# Side-chain swaps in a minibinder against a DpnII-like domain

The site on this bacterial type II restriction endonuclease DpnII-like domain-containing protein posed a mixed chemical problem. Its aromatic and aliphatic side chains lay among carboxylates and arginines, so a binder had to cover nonpolar surface without stranding charges away from water.

Target sequence: MENLVEAYLKKATVDYYKEMYLTDIESKWSVDLSAISAEGTSTKRCDFAVKTTDNIYVIETNFYTSGGSKLNETARSYKMIAEESRSISNFTFVWITDGGGWISARRNLEETFNVLDDMYNIADIENGVFKHLFK

Starting minibinder: MPSSIEVFLRLAYLALRIQRAGGPLTREVVYELANEHGQSDRQANKGFTYIRILQNAGMSVEELEADVKERLDEEIEARLAAQ

A model of the two together, with the target as the first chain:
Amino acid sequence: MENLVEAYLKKATVDYYKEMYLTDIESKWSVDLSAISAEGTSTKRCDFAVKTTDNIYVIETNFYTSGGSKLNETARSYKMIAEESRSISNFTFVWITDGGGWISARRNLEETFNVLDDMYNIADIENGVFKHLFK
Amino acid sequence: MPSSIEVFLRLAYLALRIQRAGGPLTREVVYELANEHGQSDRQANKGFTYIRILQNAGMSVEELEADVKERLDEEIEARLAAQ
């Protein structure tokens, strides 16, 4: 999934970075991410970071072939990050996810969409959401 | 006043009804539905992505419509019971 997301980041002609640590984001762009750095899951390193003139985007990607504890734990963690990141100016948390595991977890998916503003799937990426998301 | 989850489920249900009637389920159609119900394009995008994840995973339009309708009815009943 990461390779597909990267291909569409390249097509969007944005400056993107792979596997970037939050502390490196803080130092590189002089932003305070302490509101989300206490979360213990994927907050230490993101799959992609995008810097535009005015904004920073942290992007997490995953594909679930089956439901289970990993899917549910990640969804809980990312809902917390999305809530905590609302206090950070010019910062957006983005979750790109897909896969058949969501059928058995569809109640969690429904709840997650109620909390996250920027949650997308592969079809969204293919239909050009990155051309509208960044900026 | 309906909760954000009730609004989300209503938009998803209406979109599935259009799809089941043979209409196209495009972002433009979903944006028009959201606008008609006083909702933002962002709320429309959430409903669209939800449907697409589950349909791409193999849920039929009939299965998903029934599931969304059941959830919508539950949220409406809960809201009315709280009055």
């Amino acid at each position: 999934m990461e390779n597909l997301v990267e291909a569409y980041l390249k097509k969007a002609t944005v400056d993107y970075y792979k596997e970037m640590y939050l502390t490196d984001i803080e130092s590189k762009w002089s932003v305070d991410l302490s509101a989300i750095s206490a979360e213990g899951t994927s907050t230490k390193r993101c799959d992609f970071a995008v810097k535009t003139t005015d904004n920073i985007y942290v992007i997490e990607t995953n594909f679930y072939t089956s439901g289970g504890s990993k899917l549910n734990e990640t969804a809980r963690s990312y809902k917390m990050i999305a809530e905590e990141s609302r206090s950070i100016s010019n910062f957006t948390f983005v979750w790109i996810t897909d896969g058949g595991g969501w059928i058995s977890a569809r109640r969690n998916l429904e709840e997650t969409f109620n909390v996250l503003d920027d949650m997308y799937n592969i079809a969204d990426i293919e239909n050009g959401v990155f051309k509208h998301l960044f900026k | 006043m309906p909760s954000s989850i009730e609004v989300f489920l209503r938009l998803a249900y209406l979109a599935l009804r259009i799809q089941r009637a043979g209409g196209p389920l495009t972002r433009e159609v979903v944006y028009e539905l959201a606008n008609e119900h006083g909702q933002s394009d962002r709320q429309a995008n959430k409903g669209f992505t939800y449907i697409r994840i589950l349909q791409n995973a193999g849920m039929s339009v009939e299965e998903l419509e029934a599931d969304v309708k059941e959830r919508l009815d539950e949220e409406i009943e809960a809201r009315l019971a709280a009055q």

All effects on binding described here came from predicted structures, not from experiments. Each mutant was compared with the parent sequence, meaning the best design up to that point. The binder had 83 residues, and every residue numbered 97 or above belongs to the target.

## Helix 1 and the central face of helix 3

The first mutant carried I5->Q in helix 1, where the isoleucine had rested against target N114. It ranked higher and became the parent sequence. Q5 formed a hydrogen bond to E110, suggesting that an amide suited this polar edge better than a hydrocarbon.

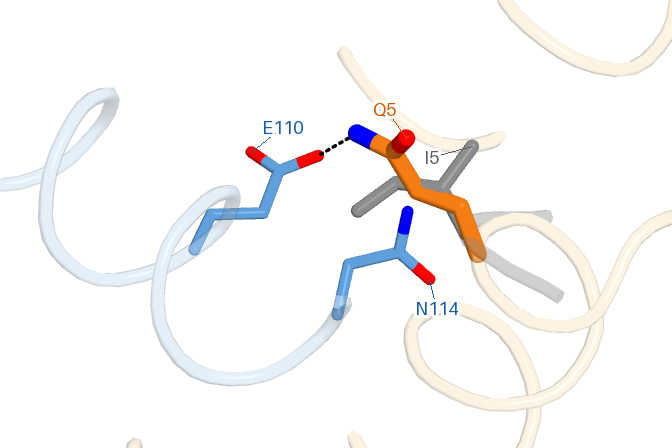
I5->Q beside target E110 and N114, with the old side chain gray, the new one orange and target residues blue. Dashes in these pictures mark polar contacts in a single prediction; the discussion ignores those that don't recur across predictions.

Q5->L, F48->V, R52->N and L54->M were combined next. Q5 had bonded to E110, F48 had lacked a steady partner, R52 had paired with D124, and L54 had touched W102, R106 and L109. The mutant ranked lower. L5 and M54 still met the target, but N52 only grazed N121 and A123. Losing the bonds from Q5 and R52 to carboxylates may have been the cost.

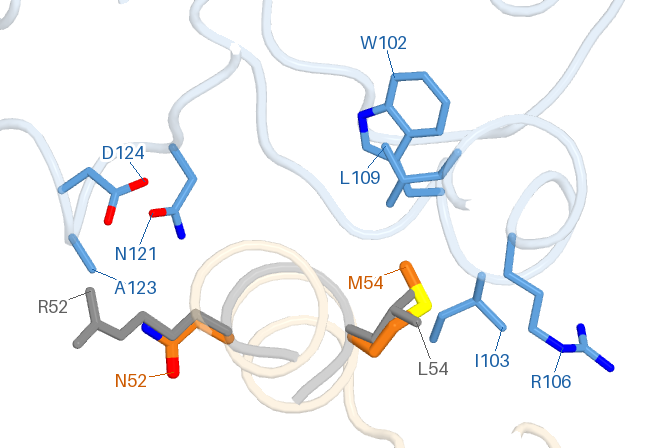
L54->M and R52->N near target W102, R106, N121 and D124.

Helix 3 received R42->K, Y50->H, I53->L and A57->W. R42 had engaged D117 and D118, Y50 and I53 had shared L109 and F113, and A57 had lain against G100 and I103. The modelled interface deteriorated sharply. No reliable pose emerged; tryptophan may have crowded the space that alanine filled, but its effect was not isolated.

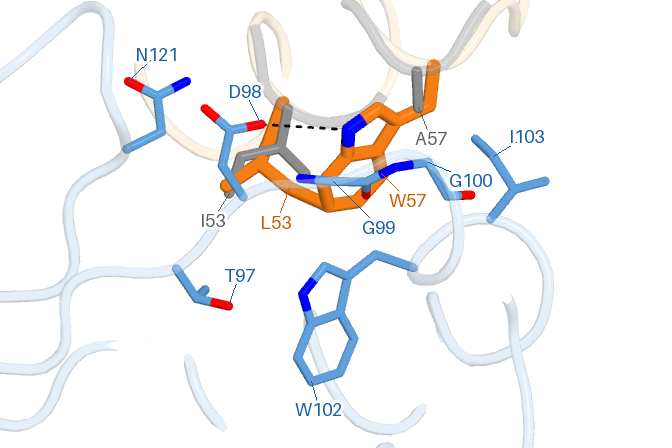
A57->W and I53->L near target G100, W102 and I103.

Another mutant joined R27->Y, T49->N, Y50->F and L54->V. R27 had been peripheral, T49 had hydrogen-bonded to D124, and Y50 and L54 had both covered L109. It underperformed badly in silico. F50 kept the tyrosine's contacts, Y27 bonded to D124 and N49 to the M119 backbone, but V54 scarcely reached the target. The shorter side chain plausibly loosened the nonpolar packing.

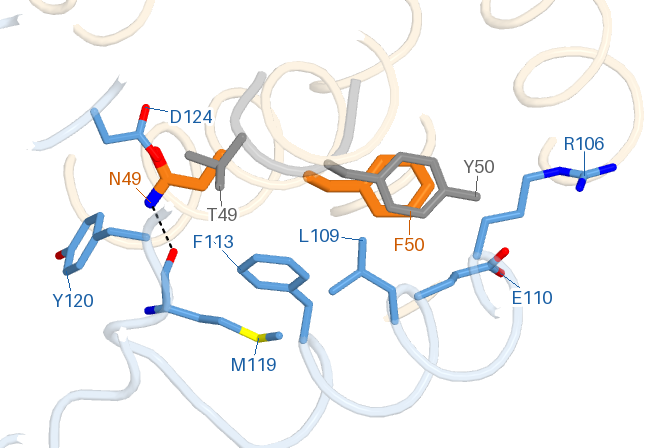
T49->N and Y50->F near target E110, F113, M119 and D124.

The swaps K46->D, I53->N, D67->Y and R71->Y spanned helices 3 and 4. K46, D67 and R71 had formed salt bridges with D117, R106 and E110, respectively, while I53 had contacted W102, L109, F113 and N121. This mutant ranked far lower and could not be placed with confidence. Removing complementary charges while putting an amide on a hydrophobic patch was a likely cause.

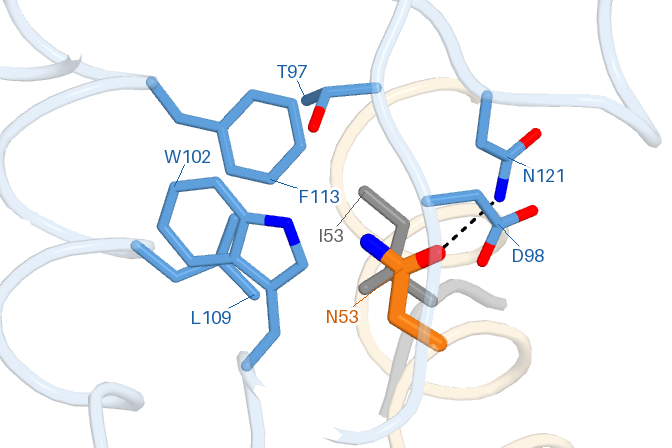
I53->N among target W102, L109, F113 and N121.

Q5->L, I18->L, R42->T and I53->A followed. I18 had made no steady contact, whereas Q5 had met E110, R42 had met D117 and D118, and I53 had covered the hydrophobic patch. The ranking fell steeply, and the pose was uncertain. Alanine probably left the patch underfilled, and threonine could not replace arginine's charge.

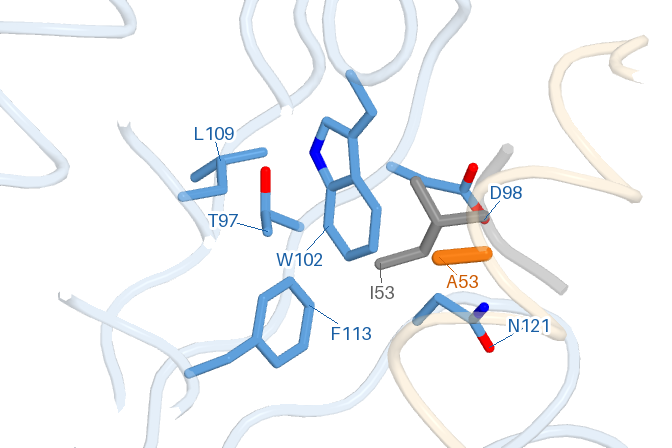
I53->A facing target W102, L109 and F113.

## The flanks of helix 3 and the adjacent helices

The next mutant carried F8->M, N35->K, T49->S and N56->R. F8 had touched E110 and F113, and T49 had contacted F113, Y120, N121 and D124; N56 had only brushed N121, and N35 had no steady partner. The modelled interface improved, and all four swaps were kept. R56 reached I122 and formed a salt bridge with D98, S49 bonded to the M119 backbone, and M8 stayed on F113. The new charge pair was a plausible contributor, although no swap was tested alone.

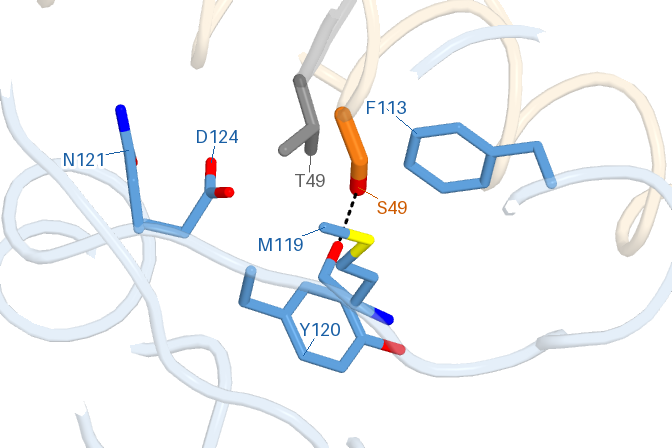
T49->S beside target F113, M119 and D124.

I18->M, S40->T, F48->V and I51->V altered residues with no steady target contact, apart from a faint approach of F48 to D124. The mutant outperformed the parent sequence in silico and replaced it. The new side chains gained no contacts, but S49 now bonded to D124, Y50 bonded to E110, and R27 moved from Y120 to H132. Any benefit was presumably indirect, perhaps through packing within the binder.

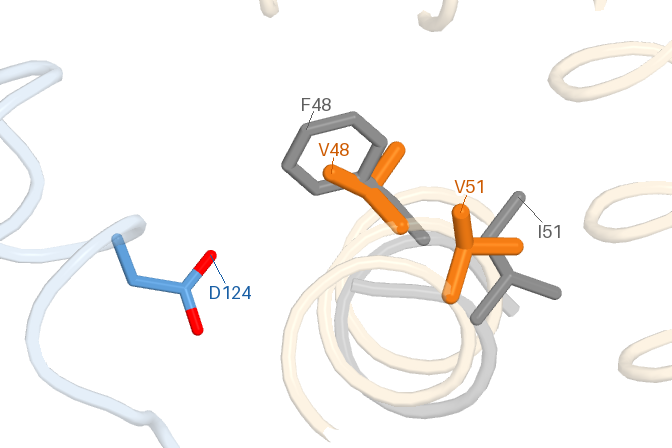
F48->V and I51->V with target D124.

Q5->I, N45->D, S49->T and R56->D came together. Q5 had bonded to E110 and N114, S49 to M119 and D124, and R56 to D98, while N45 had no steady partner. The result ranked far lower. D56 bonded to N121 but placed a negative charge near D98, so repulsion probably replaced attraction. Position 5 also lost its hydrogen bonds.

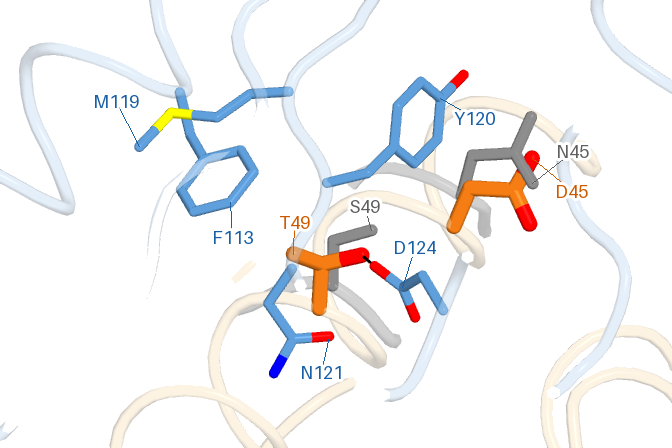
S49->T and N45->D near target F113, Y120 and D124.

In the mutant with K46->Y, V48->A, R56->E and R71->K, the old basic residues had paired with D117, D98 and E110, and V48 had skimmed D124. The modelled interface deteriorated severely, leaving no dependable pose. Loss of positive charge opposite the target's aspartates was a reasonable explanation.

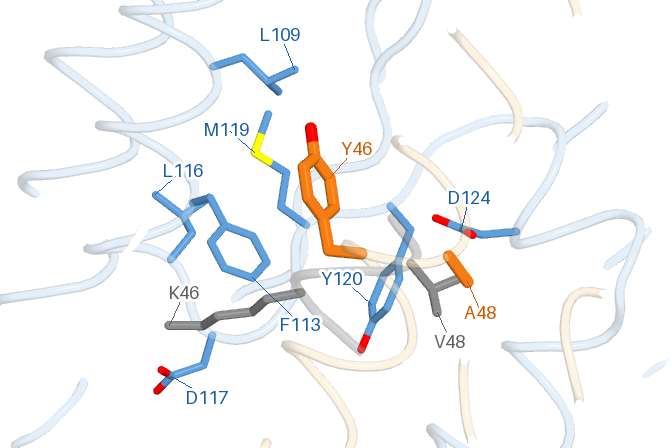
K46->Y and V48->A near target F113, D117 and D124.

Q5->K, K46->A, I53->R and M59->I replaced residues that had contacted E110 and N114, F113 and D117, the hydrophobic patch, and I103, respectively. This combination underperformed heavily in silico. Its placement was unreliable, but burying arginine among nonpolar residues and removing the K46 salt bridge could both have contributed.

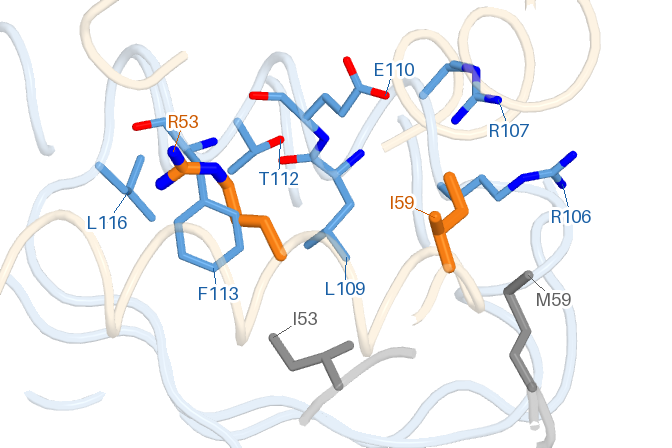
I53->R and M59->I laid onto the earlier design's pose, near target R106, L109 and F113.

M8->I, R42->K, K46->A and R71->S were then combined. M8 had touched E110 and F113, R42 and K46 had both paired with D117, and R71 had paired with E110. The mutant ranked much lower. K42 preserved its salt bridge and I8 still touched F113, but A46 lost both D117 and the bond to the F113 backbone. S71 offered E110 only a hydrogen bond, so weaker charge pairing seemed the likely reason.

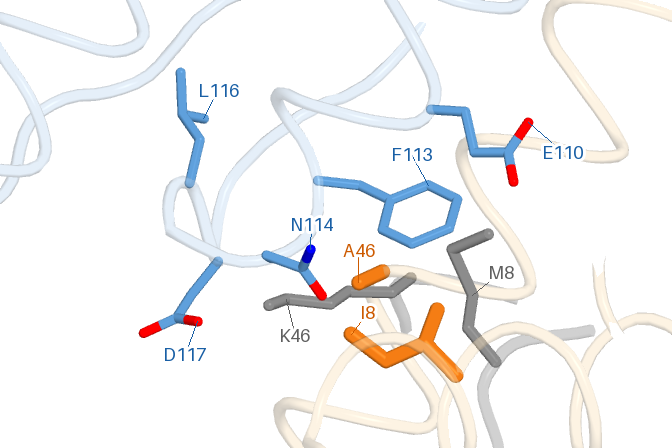
K46->A and M8->I near target F113, N114 and D117.

## Along helix 3 and the loop beyond it

S60->P changed a loop residue that had no lasting contact with the target. The ranking was essentially unchanged, and the swap was not kept. Proline made no contact either, and the loop apparently tolerated its rigid backbone.

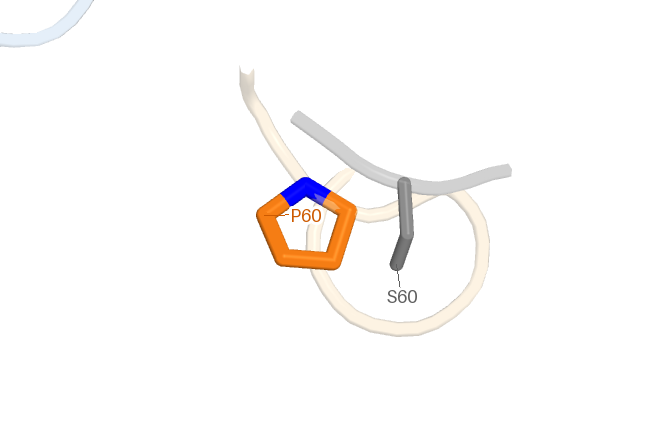
S60->P, with no target residue close enough to be drawn.

R52->K exchanged an arginine that had lain across A123, D124 and N127, formed a salt bridge with D124 and made a backbone hydrogen bond with N121. The modelled interface deteriorated greatly. Lysine kept the charge but hardly reached those residues, suggesting that arginine's length and broad guanidinium group mattered.

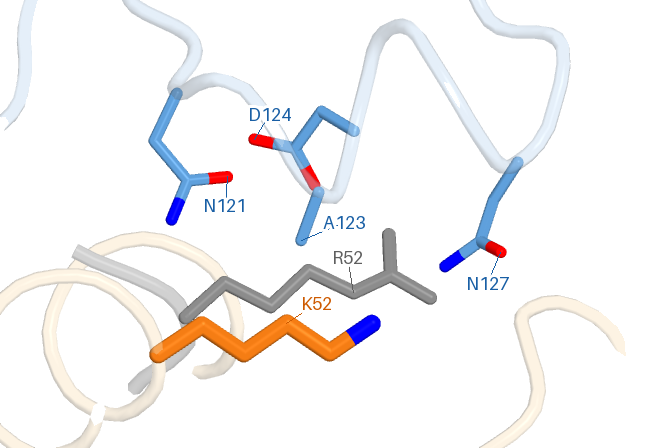
R52->K beside target N121, A123, D124 and N127.

N45->D was tested alone, at a helix 3 position without a steady target partner. The mutant ranked about level with the parent sequence, which was retained. D45 also made no steady contact, so it was unlikely to explain the earlier decline of the combination containing it.

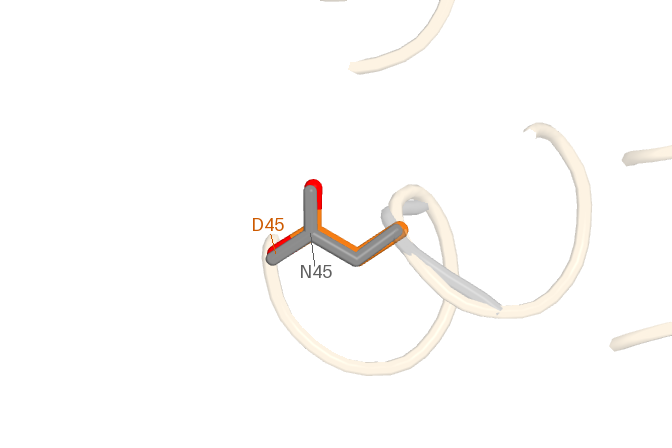
N45->D, with no target residue within drawing range.

G47->A added a methyl group to another helix 3 residue lacking target contact. Performance in silico stayed about the same, and glycine was kept. Alanine generally favors helices, but it found no partner here, and contacts elsewhere were both gained and lost.

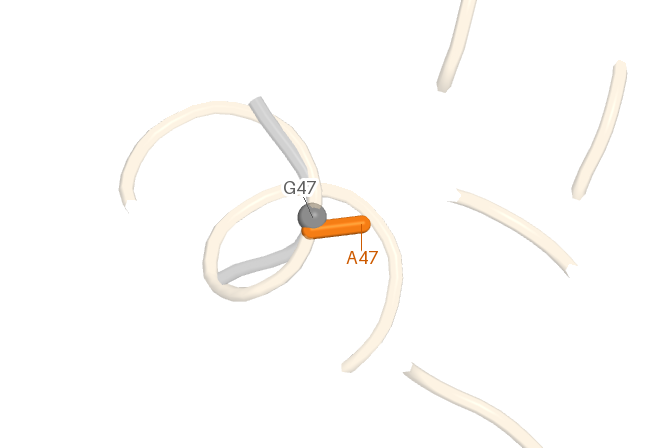
G47->A, with no target residue near enough to show.

A further mutant combined Q5->I, A44->G, S49->T and R52->N. Q5 had bonded to E110 and N114, S49 and R52 had both engaged D124, and A44 had no steady contact. It ranked far lower. The binder shifted, none of the new residues held a contact, and the Y50 bond to E110 and the D67 bridge to R107 disappeared. Removing several polar anchors together may have let the pose slip.

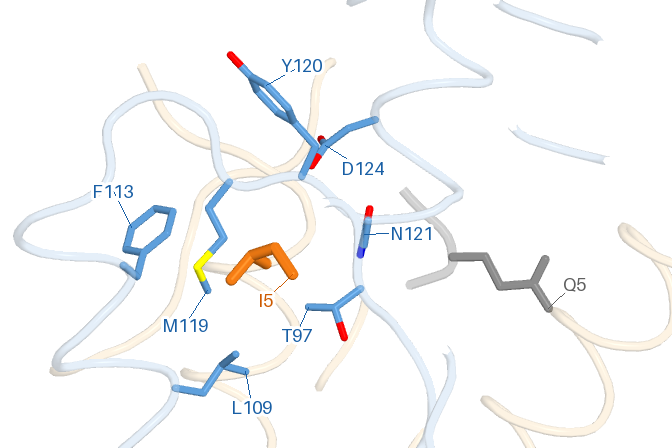
Q5->I, with the old binder laid onto the new pose and target F113, M119 and Y120 among the residues drawn.

S49->M replaced a serine that had touched F113 and bonded to D124 and the M119 backbone. The mutant underperformed by a wide margin in silico. M49 lay against F113, Y120 and D124 without either hydrogen bond, and R52 lost its packing against A123, D124 and N127. The larger side chain probably displaced that neighbor while leaving polar groups unsatisfied.

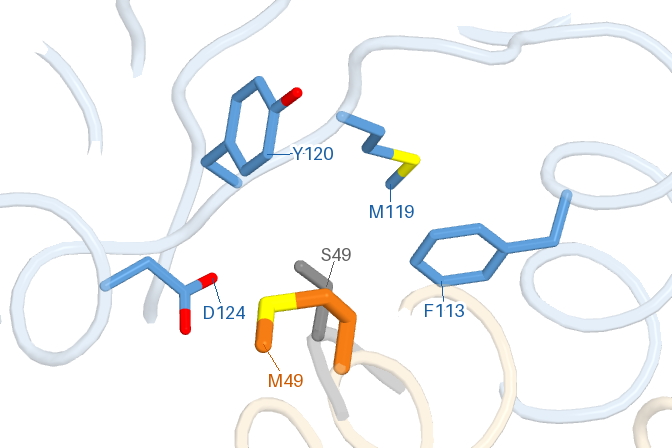
S49->M among target F113, M119, Y120 and D124.

## The interface as a whole

The best design carried I5->Q, F8->M, I18->M, N35->K, S40->T, F48->V, T49->S, I51->V and N56->R. It ranked far higher than the start, and its interface was predicted with confidence.

Final sequence: MPSSQEVMLRLAYLALRMQRAGGPLTREVVYELAKEHGQTDRQANKGVSYVRILQRAGMSVEELEADVKERLDEEIEARLAAQ

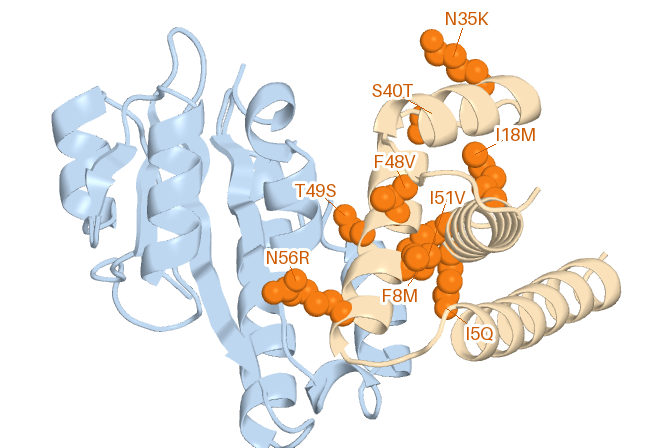
The final complex, with the target pale blue, the binder pale orange and side chains that differ from the start as orange spheres.

The predictions favored a nonpolar centre on helix 3, with Y50, I53 and L54 covering target W102, L109 and F113, and a small A57 against G100 and I103. Around it they favored complementary charges: R42 and K46 toward D117, R52 toward D124, R56 toward D98, R71 toward E110, and D67 toward R106 and R107.

Single swaps gave the clearest preferences: glutamine over isoleucine at position 5, arginine over lysine at 52, and a small, hydrogen-bonding serine over methionine at 49. Positions 45, 47 and 60 tolerated the swaps tried. Less directly, the combined mutants argued against replacing K46 or I53, shortening L54, placing an acid at 56 or adding bulk at 57.